Nanobody variants against ribosomal protein uL18

The target is the bacterial large ribosomal subunit protein uL18: MIKKRSQVRAKKKLKIRSRLSGSSERPRLSVYRTARHIYVQAIDDQCGVTLACAGSTDPDFDGANGGNIEAAKEVGKILASRLLDKGVKEVVFDRNAFLYHGRIKALADAAREAGLKF

The starting nanobody, numbered sequentially rather than by an antibody scheme, is: EVQLVESGGGLVQPGGSLRLSCAASGFSISLYRMGWFRQAPGQEREFVALIGRSGRKTDYEDSAKGRFTISRDNAKNTVYLQMNSLKPEDTGVYFCAAASYGSARESMYKYWGQGTQVTVSS

Predicted starting complex, target first:
Amino acid sequence: MIKKRSQVRAKKKLKIRSRLSGSSERPRLSVYRTARHIYVQAIDDQCGVTLACAGSTDPDFDGANGGNIEAAKEVGKILASRLLDKGVKEVVFDRNAFLYHGRIKALADAAREAGLKF
Amino acid sequence: EVQLVESGGGLVQPGGSLRLSCAASGFSISLYRMGWFRQAPGQEREFVALIGRSGRKTDYEDSAKGRFTISRDNAKNTVYLQMNSLKPEDTGVYFCAAASYGSARESMYKYWGQGTQVTVSS
């Protein structure tokens, strides 16, 4: 019973990770937010490296406030420009791991509007 | 195809004004920090001004402060440099450039225009 239940959890977890795995051609977007700031990384899970990152604490961040919708949009634009400069046009983003609303939606929408495909 | 095209250069007397424009095509300037550089004959290209993606942050080289104003109109995909109180030492070819990382360093800019000549002399 215990072994069967833990095996099912491990199997489900592996299946979810394989669907969300990032690569150098299609890195995984990982978003982290606090009350005052928002951050994103584009991760190549195959190599364990971050291809690009952006955040509201970034020197290139142009906003007055790091904790609002406008900040999330700006961070999305920064990330998109950095990936596009590397020739990366596609990303993996798991909207099911988050409620797709608020600042996370704004970041993703801005990145998509900037030309990233996901 | 990515292209930046500068215009608005010319001959002007000392103390005069010029407004440079930089029209972008093939990409959206809203994604980039934009800068102006200039190159006098026989000299290296030097930083003049930069502006952030939203237009809130600007920076200028020391001699341009108070005389030059960089601005952007993302809807028109265009960057401007208003140059007032021009001096003979402002003479040179002015280049518009785009970067995904902010810097006054020329090496950080990925896209470049071909330049527009500004000549300040009596």

All structures and binding effects here are predictions from computer-modelled interfaces, not measurements.

The first trial makes p.Leu31Ile in the binder's CDR1. The starting design has no reliable placement on the target, so Leu31 has no assignable contacts. The variant ranks better and becomes the parent sequence. Ile31 rests against the target's helical residues Lys77, Ser81 and Ala114, and its backbone hydrogen-bonds to Ser81. Branching closer to the backbone may fit this surface more snugly.

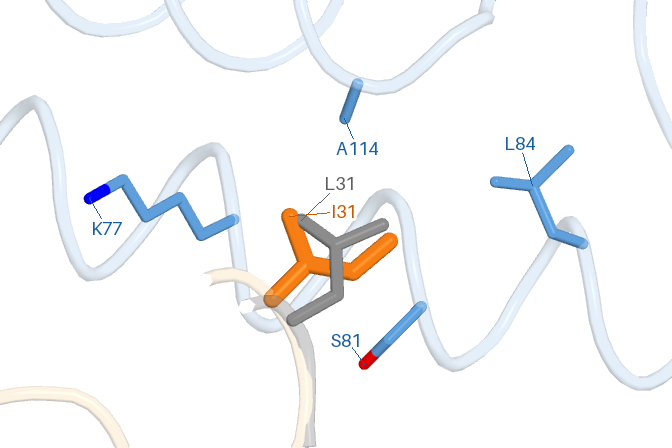
Binder p.Leu31Ile, with the old side chain in gray, the new in orange, and target Lys77, Ser81, Leu84 and Ala114 in blue. Each close-up shows one of several predicted models, with close polar atoms joined by dashes; a bond that most other predictions lack is treated as absent in the text.

In CDR2, p.Gly52Leu replaces a glycine that only grazes target Asp62. It ranks far worse, and the nanobody can no longer be placed with confidence. There may be too little room for leucine beside this target loop.

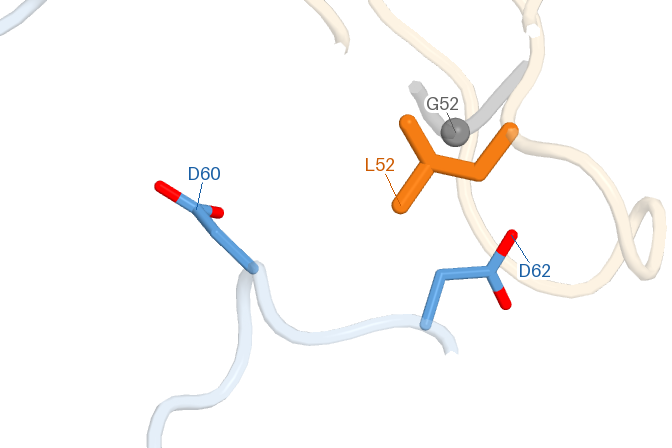
Binder p.Gly52Leu with target Asp60 and Asp62.

The third trial combines p.Tyr101Phe and p.Lys110Ile in CDR3. Tyr101 lies against target Arg82, while Lys110 touches target Asp85 and hydrogen-bonds to its backbone. Together they rank far worse, leaving no dependable pose. Both substitutions remove a polar group from a polar interface, and either or both could be responsible.

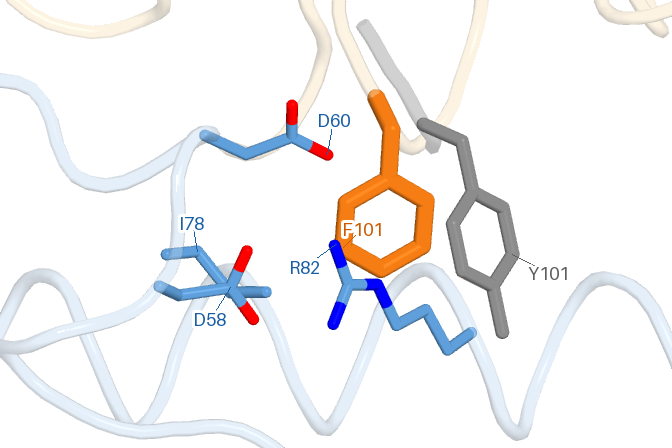
Binder p.Tyr101Phe, overlaid on the parent's pose, with target Asp60, Ile78 and Arg82.

Next, p.Tyr32Asp changes a CDR1 tyrosine that contacts target Ser81 and hydrogen-bonds to target Asp85. The ranking is far worse, and the binding mode becomes uncertain. Aspartate probably gives up the ring's packing while bringing a negative charge close to Asp85.

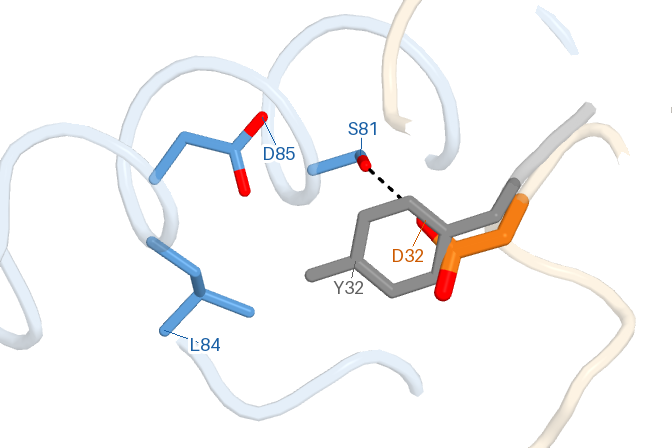
Binder p.Tyr32Asp with target Ser81, Leu84 and Asp85.

The fifth trial pairs p.Ile31Gln with p.Tyr101Glu. Ile31 meets target Lys77, Ser81 and Ala114, and Tyr101 meets target Arg82. This variant ranks far worse and yields no convincing complex. Exchanging two packing side chains for strongly polar ones may be the cause, even though glutamate could in principle pair with Arg82, but their effects cannot be separated.

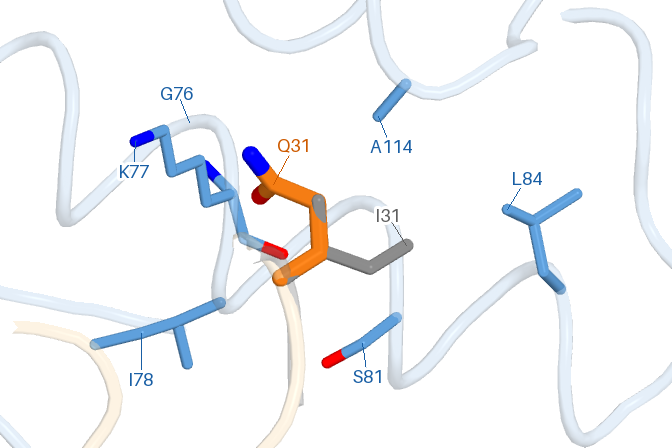
Binder p.Ile31Gln, overlaid on the parent's pose, with target Lys77, Ser81 and Ala114.

The sixth trial introduces p.Ser30Asp in CDR1 and p.Arg105Asp in CDR3. Ser30 just brushes target Lys77, and Arg105 has no consistent partner on the target. The pair ranks far better, and both substitutions enter the parent sequence. Asp30 forms a salt bridge with Lys77, while Asp105 still makes no lasting contact. The bridge is a plausible explanation, but neither substitution is tested alone, and position 105 could act through loop shape or overall charge.

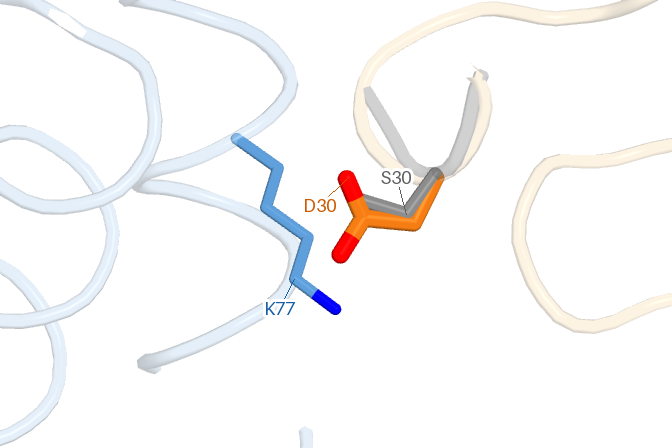
Binder p.Ser30Asp with target Lys77.

In CDR1, p.Arg33Ala shortens an arginine that both packs against target Asp60 and forms a salt bridge with it. Alanine ranks far worse, with no settled placement. A methyl group may be too small to maintain contact with the target loop.

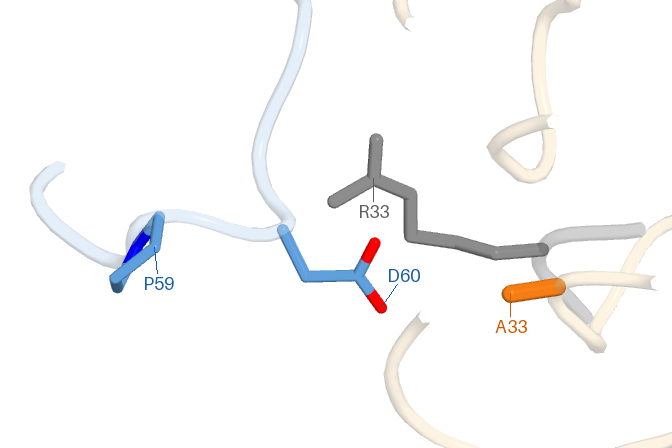
Binder p.Arg33Ala with target Pro59 and Asp60.

The eighth trial makes p.Gly102Arg in CDR3, where the glycine backbone hydrogen-bonds to target Asp60. The result is a far worse ranking and an unresolved complex. In this parent sequence, a long side chain may disturb how CDR3 sits, though there are no contacts to confirm that.

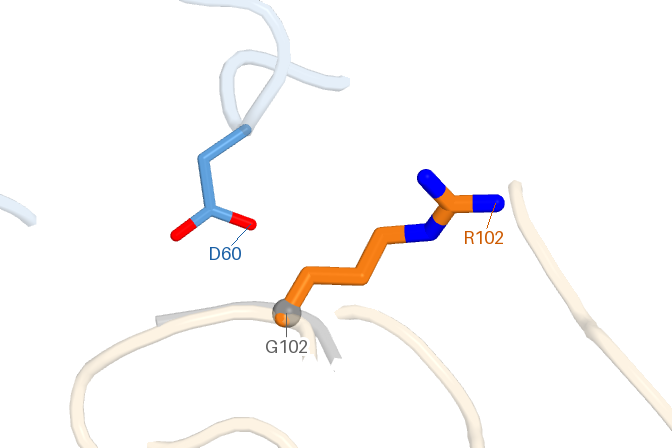
Binder p.Gly102Arg with target Asp60.

Nearby, p.Ser100Phe replaces a serine tucked against target Ser81 and Arg82. Its backbone hydrogen-bonds to Arg82 and its hydroxyl to target Asp85. Phenylalanine ranks far worse and gives no trustworthy pose. The ring probably crowds the helix, and it cannot supply the hydroxyl's bond.

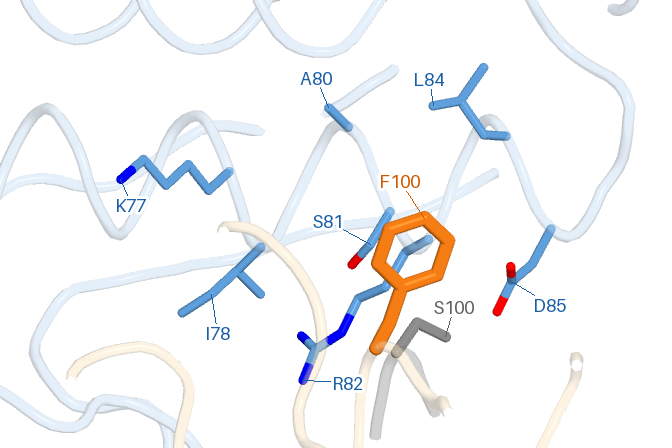
Binder p.Ser100Phe, overlaid on the parent's pose, with target Ser81, Arg82 and Asp85.

The tenth trial, p.Arg33Ile, returns to the arginine that touches and salt-bridges target Asp60. Isoleucine ranks better and is carried into the parent sequence. It keeps the packing against Asp60 without the charge pair. In CDR2, binder Arg56 and Lys57 gain hydrogen bonds to the backbones of target Asp62 and Pro59, respectively. Set beside the alanine result, this suggests that position 33 needs bulk more than charge, and that a compact branched residue lets CDR2 settle against the loop.

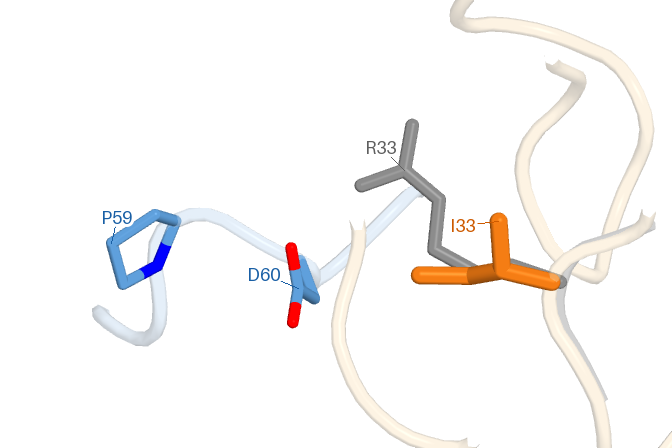
Binder p.Arg33Ile with target Pro59 and Asp60.

With p.Lys110Arg, the change falls on the CDR3 lysine that touches target Asp85 and bonds to its backbone. The ranking is essentially unchanged, so the parent sequence keeps lysine. Arginine reproduces both contacts, although binder Arg56 loses its bond to the backbone of target Asp62. Either long, basic side chain appears to serve here.

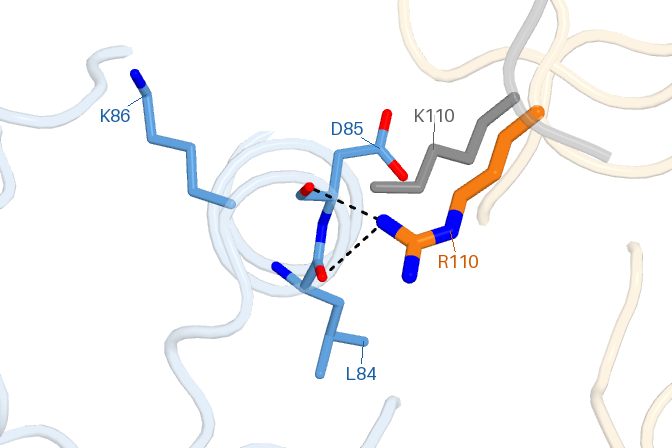
Binder p.Lys110Arg with target Leu84, Asp85 and Lys86.

The twelfth trial applies p.Tyr101Arg to the tyrosine resting on target Arg82. It ranks worse. Arg101 still contacts Arg82, but two positive charges now sit close together, and binder Ser100 loses its backbone hydrogen bond to that same target residue. Repulsion probably loosens this stretch of CDR3.

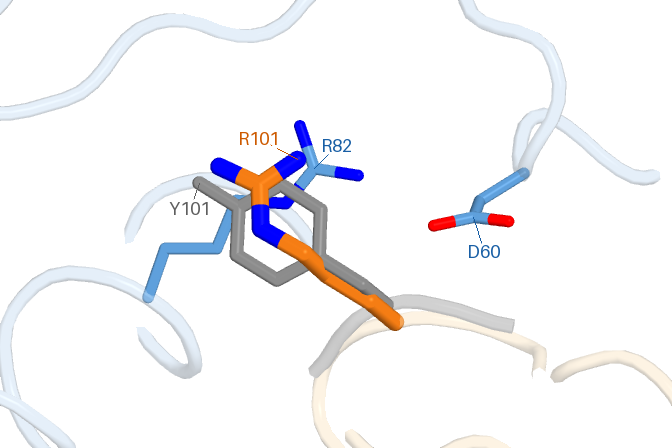
Binder p.Tyr101Arg with target Asp60 and Arg82.

Next, p.Ser100Val revisits the serine that contacts target Ser81 and hydrogen-bonds to target Arg82 and Asp85. Valine ranks worse than the parent sequence. It touches all three residues but makes neither hydrogen bond. Binder Tyr32 also loses its packing against Ser81, and binder Arg56 its bond to the target Asp62 backbone. These losses seem to outweigh a new salt bridge from binder Lys110 to Asp85 and the end of a close approach between the positive charges of binder Arg53 and target Arg82.

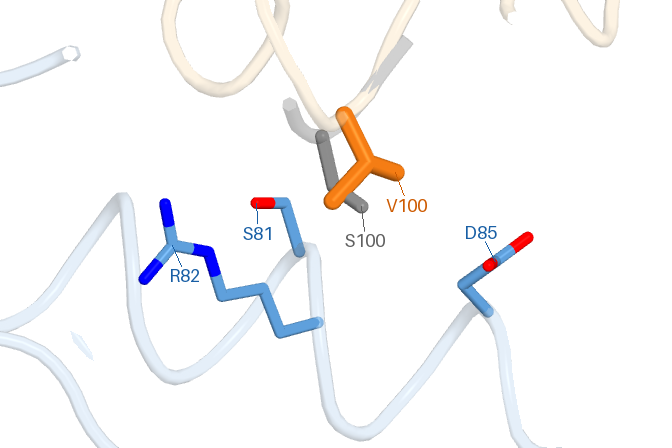
Binder p.Ser100Val with target Ser81, Arg82 and Asp85.

In the fourteenth trial, p.Tyr32Trp enlarges the aromatic residue that leans on target Ser81 and hydrogen-bonds to target Asp85. It ranks about level with the parent sequence and is not kept. Trp32 lies against both residues without the hydrogen bond, and binder Ser100 gains packing against Asp85. Added surface contact may make up for the missing hydroxyl.

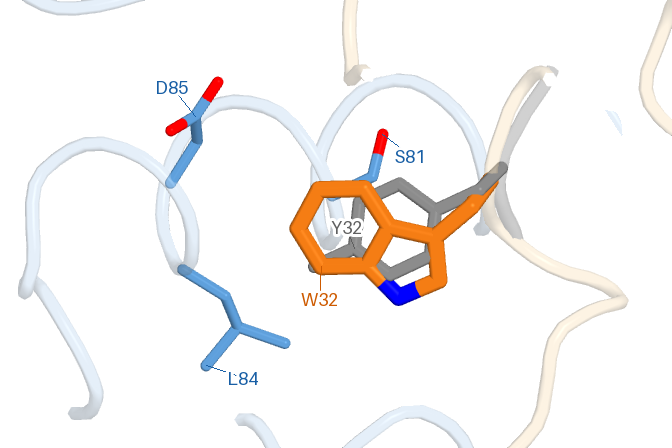
Binder p.Tyr32Trp with target Ser81, Leu84 and Asp85.

The substitution p.Ile31Arg then alters the residue seated against target Lys77, Ser81 and Ala114. It ranks far worse, and no reliable arrangement emerges. Arginine is probably too long for this patch and would bring a positive charge near Lys77.

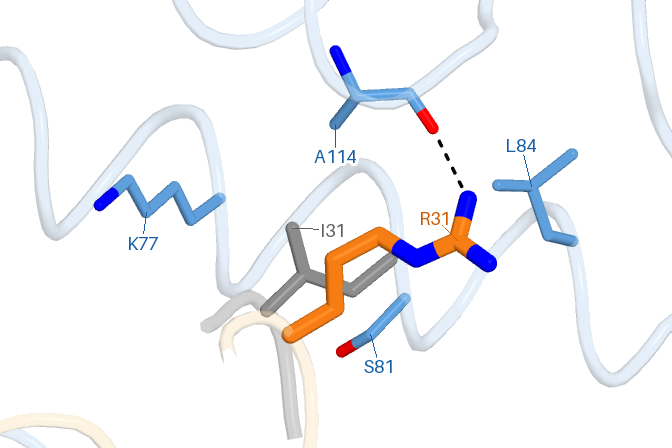
Binder p.Ile31Arg with target Lys77, Ser81, Leu84 and Ala114.

The sixteenth trial joins p.Tyr101Arg and p.Gly102Arg, replacing the tyrosine on target Arg82 and the glycine bonded to target Asp60. The combination ranks worse. Arg101 now only skims Asp60, while Arg102 keeps the backbone bond. Binder Ile31 loses its packing and hydrogen bond with target Ser81, which may explain the decline. Binder Arg53 trades its proximity to Arg82 for contact with target Glu74, and binder Lys110 gains a bond to the backbone of target Leu84. Arginine can thus be accommodated at position 102 in this background, though the contacts do not explain the difference from the eighth trial.

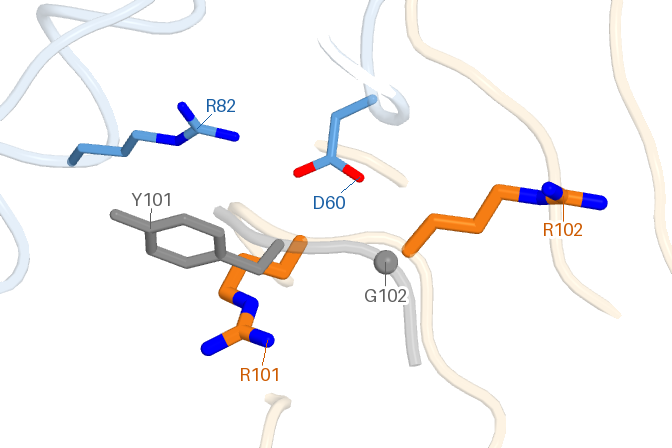
Binder p.Tyr101Arg and p.Gly102Arg with target Asp60 and Arg82.

The best design overall comes from the tenth trial and carries p.Ser30Asp, p.Leu31Ile, p.Arg33Ile and p.Arg105Asp. It ranks far better than the start and has a confidently predicted interface. Its sequence is: EVQLVESGGGLVQPGGSLRLSCAASGFSIDIYIMGWFRQAPGQEREFVALIGRSGRKTDYEDSAKGRFTISRDNAKNTVYLQMNSLKPEDTGVYFCAAASYGSADESMYKYWGQGTQVTVSS

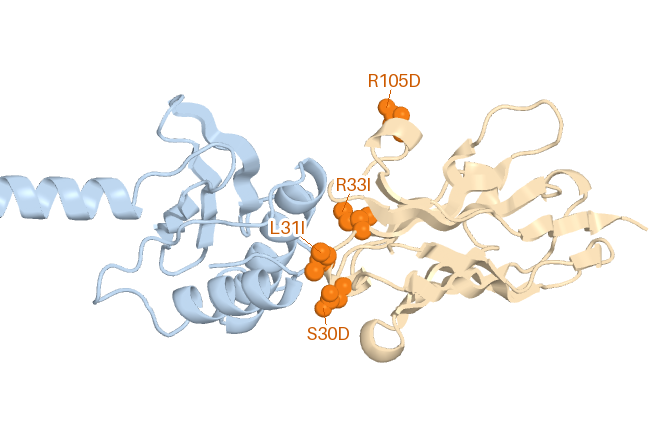
The final complex, with the target in pale blue, the binder in pale orange and the side chains that differ from the start as orange spheres.

The predictions favor a binder that engages both the target's helical surface from Lys77 to Asp85 and its loop from Pro59 to Ala64. On the helical side, they favor isoleucine at binder position 31, an aromatic ring at 32, a small hydrogen-bonding serine at 100, tyrosine at 101, and lysine or arginine at 110. Aspartate at 30 pairs with target Lys77, though its support comes only in combination with binder Asp105.

On the loop side, the predictions favor isoleucine at binder position 33 and glycine at 52 and 102. Binder Arg53 through Lys57 hold target Asp62 in a network of hydrogen bonds, many from their backbone, but their side-chain preferences are untested. The modelled results argue against bulk at 52 or 100, alanine at 33 and arginine at 102. They also disfavor charges that match a neighboring target residue: positive at 31 near Lys77 or at 101 near Arg82, and negative at 32 near Asp85.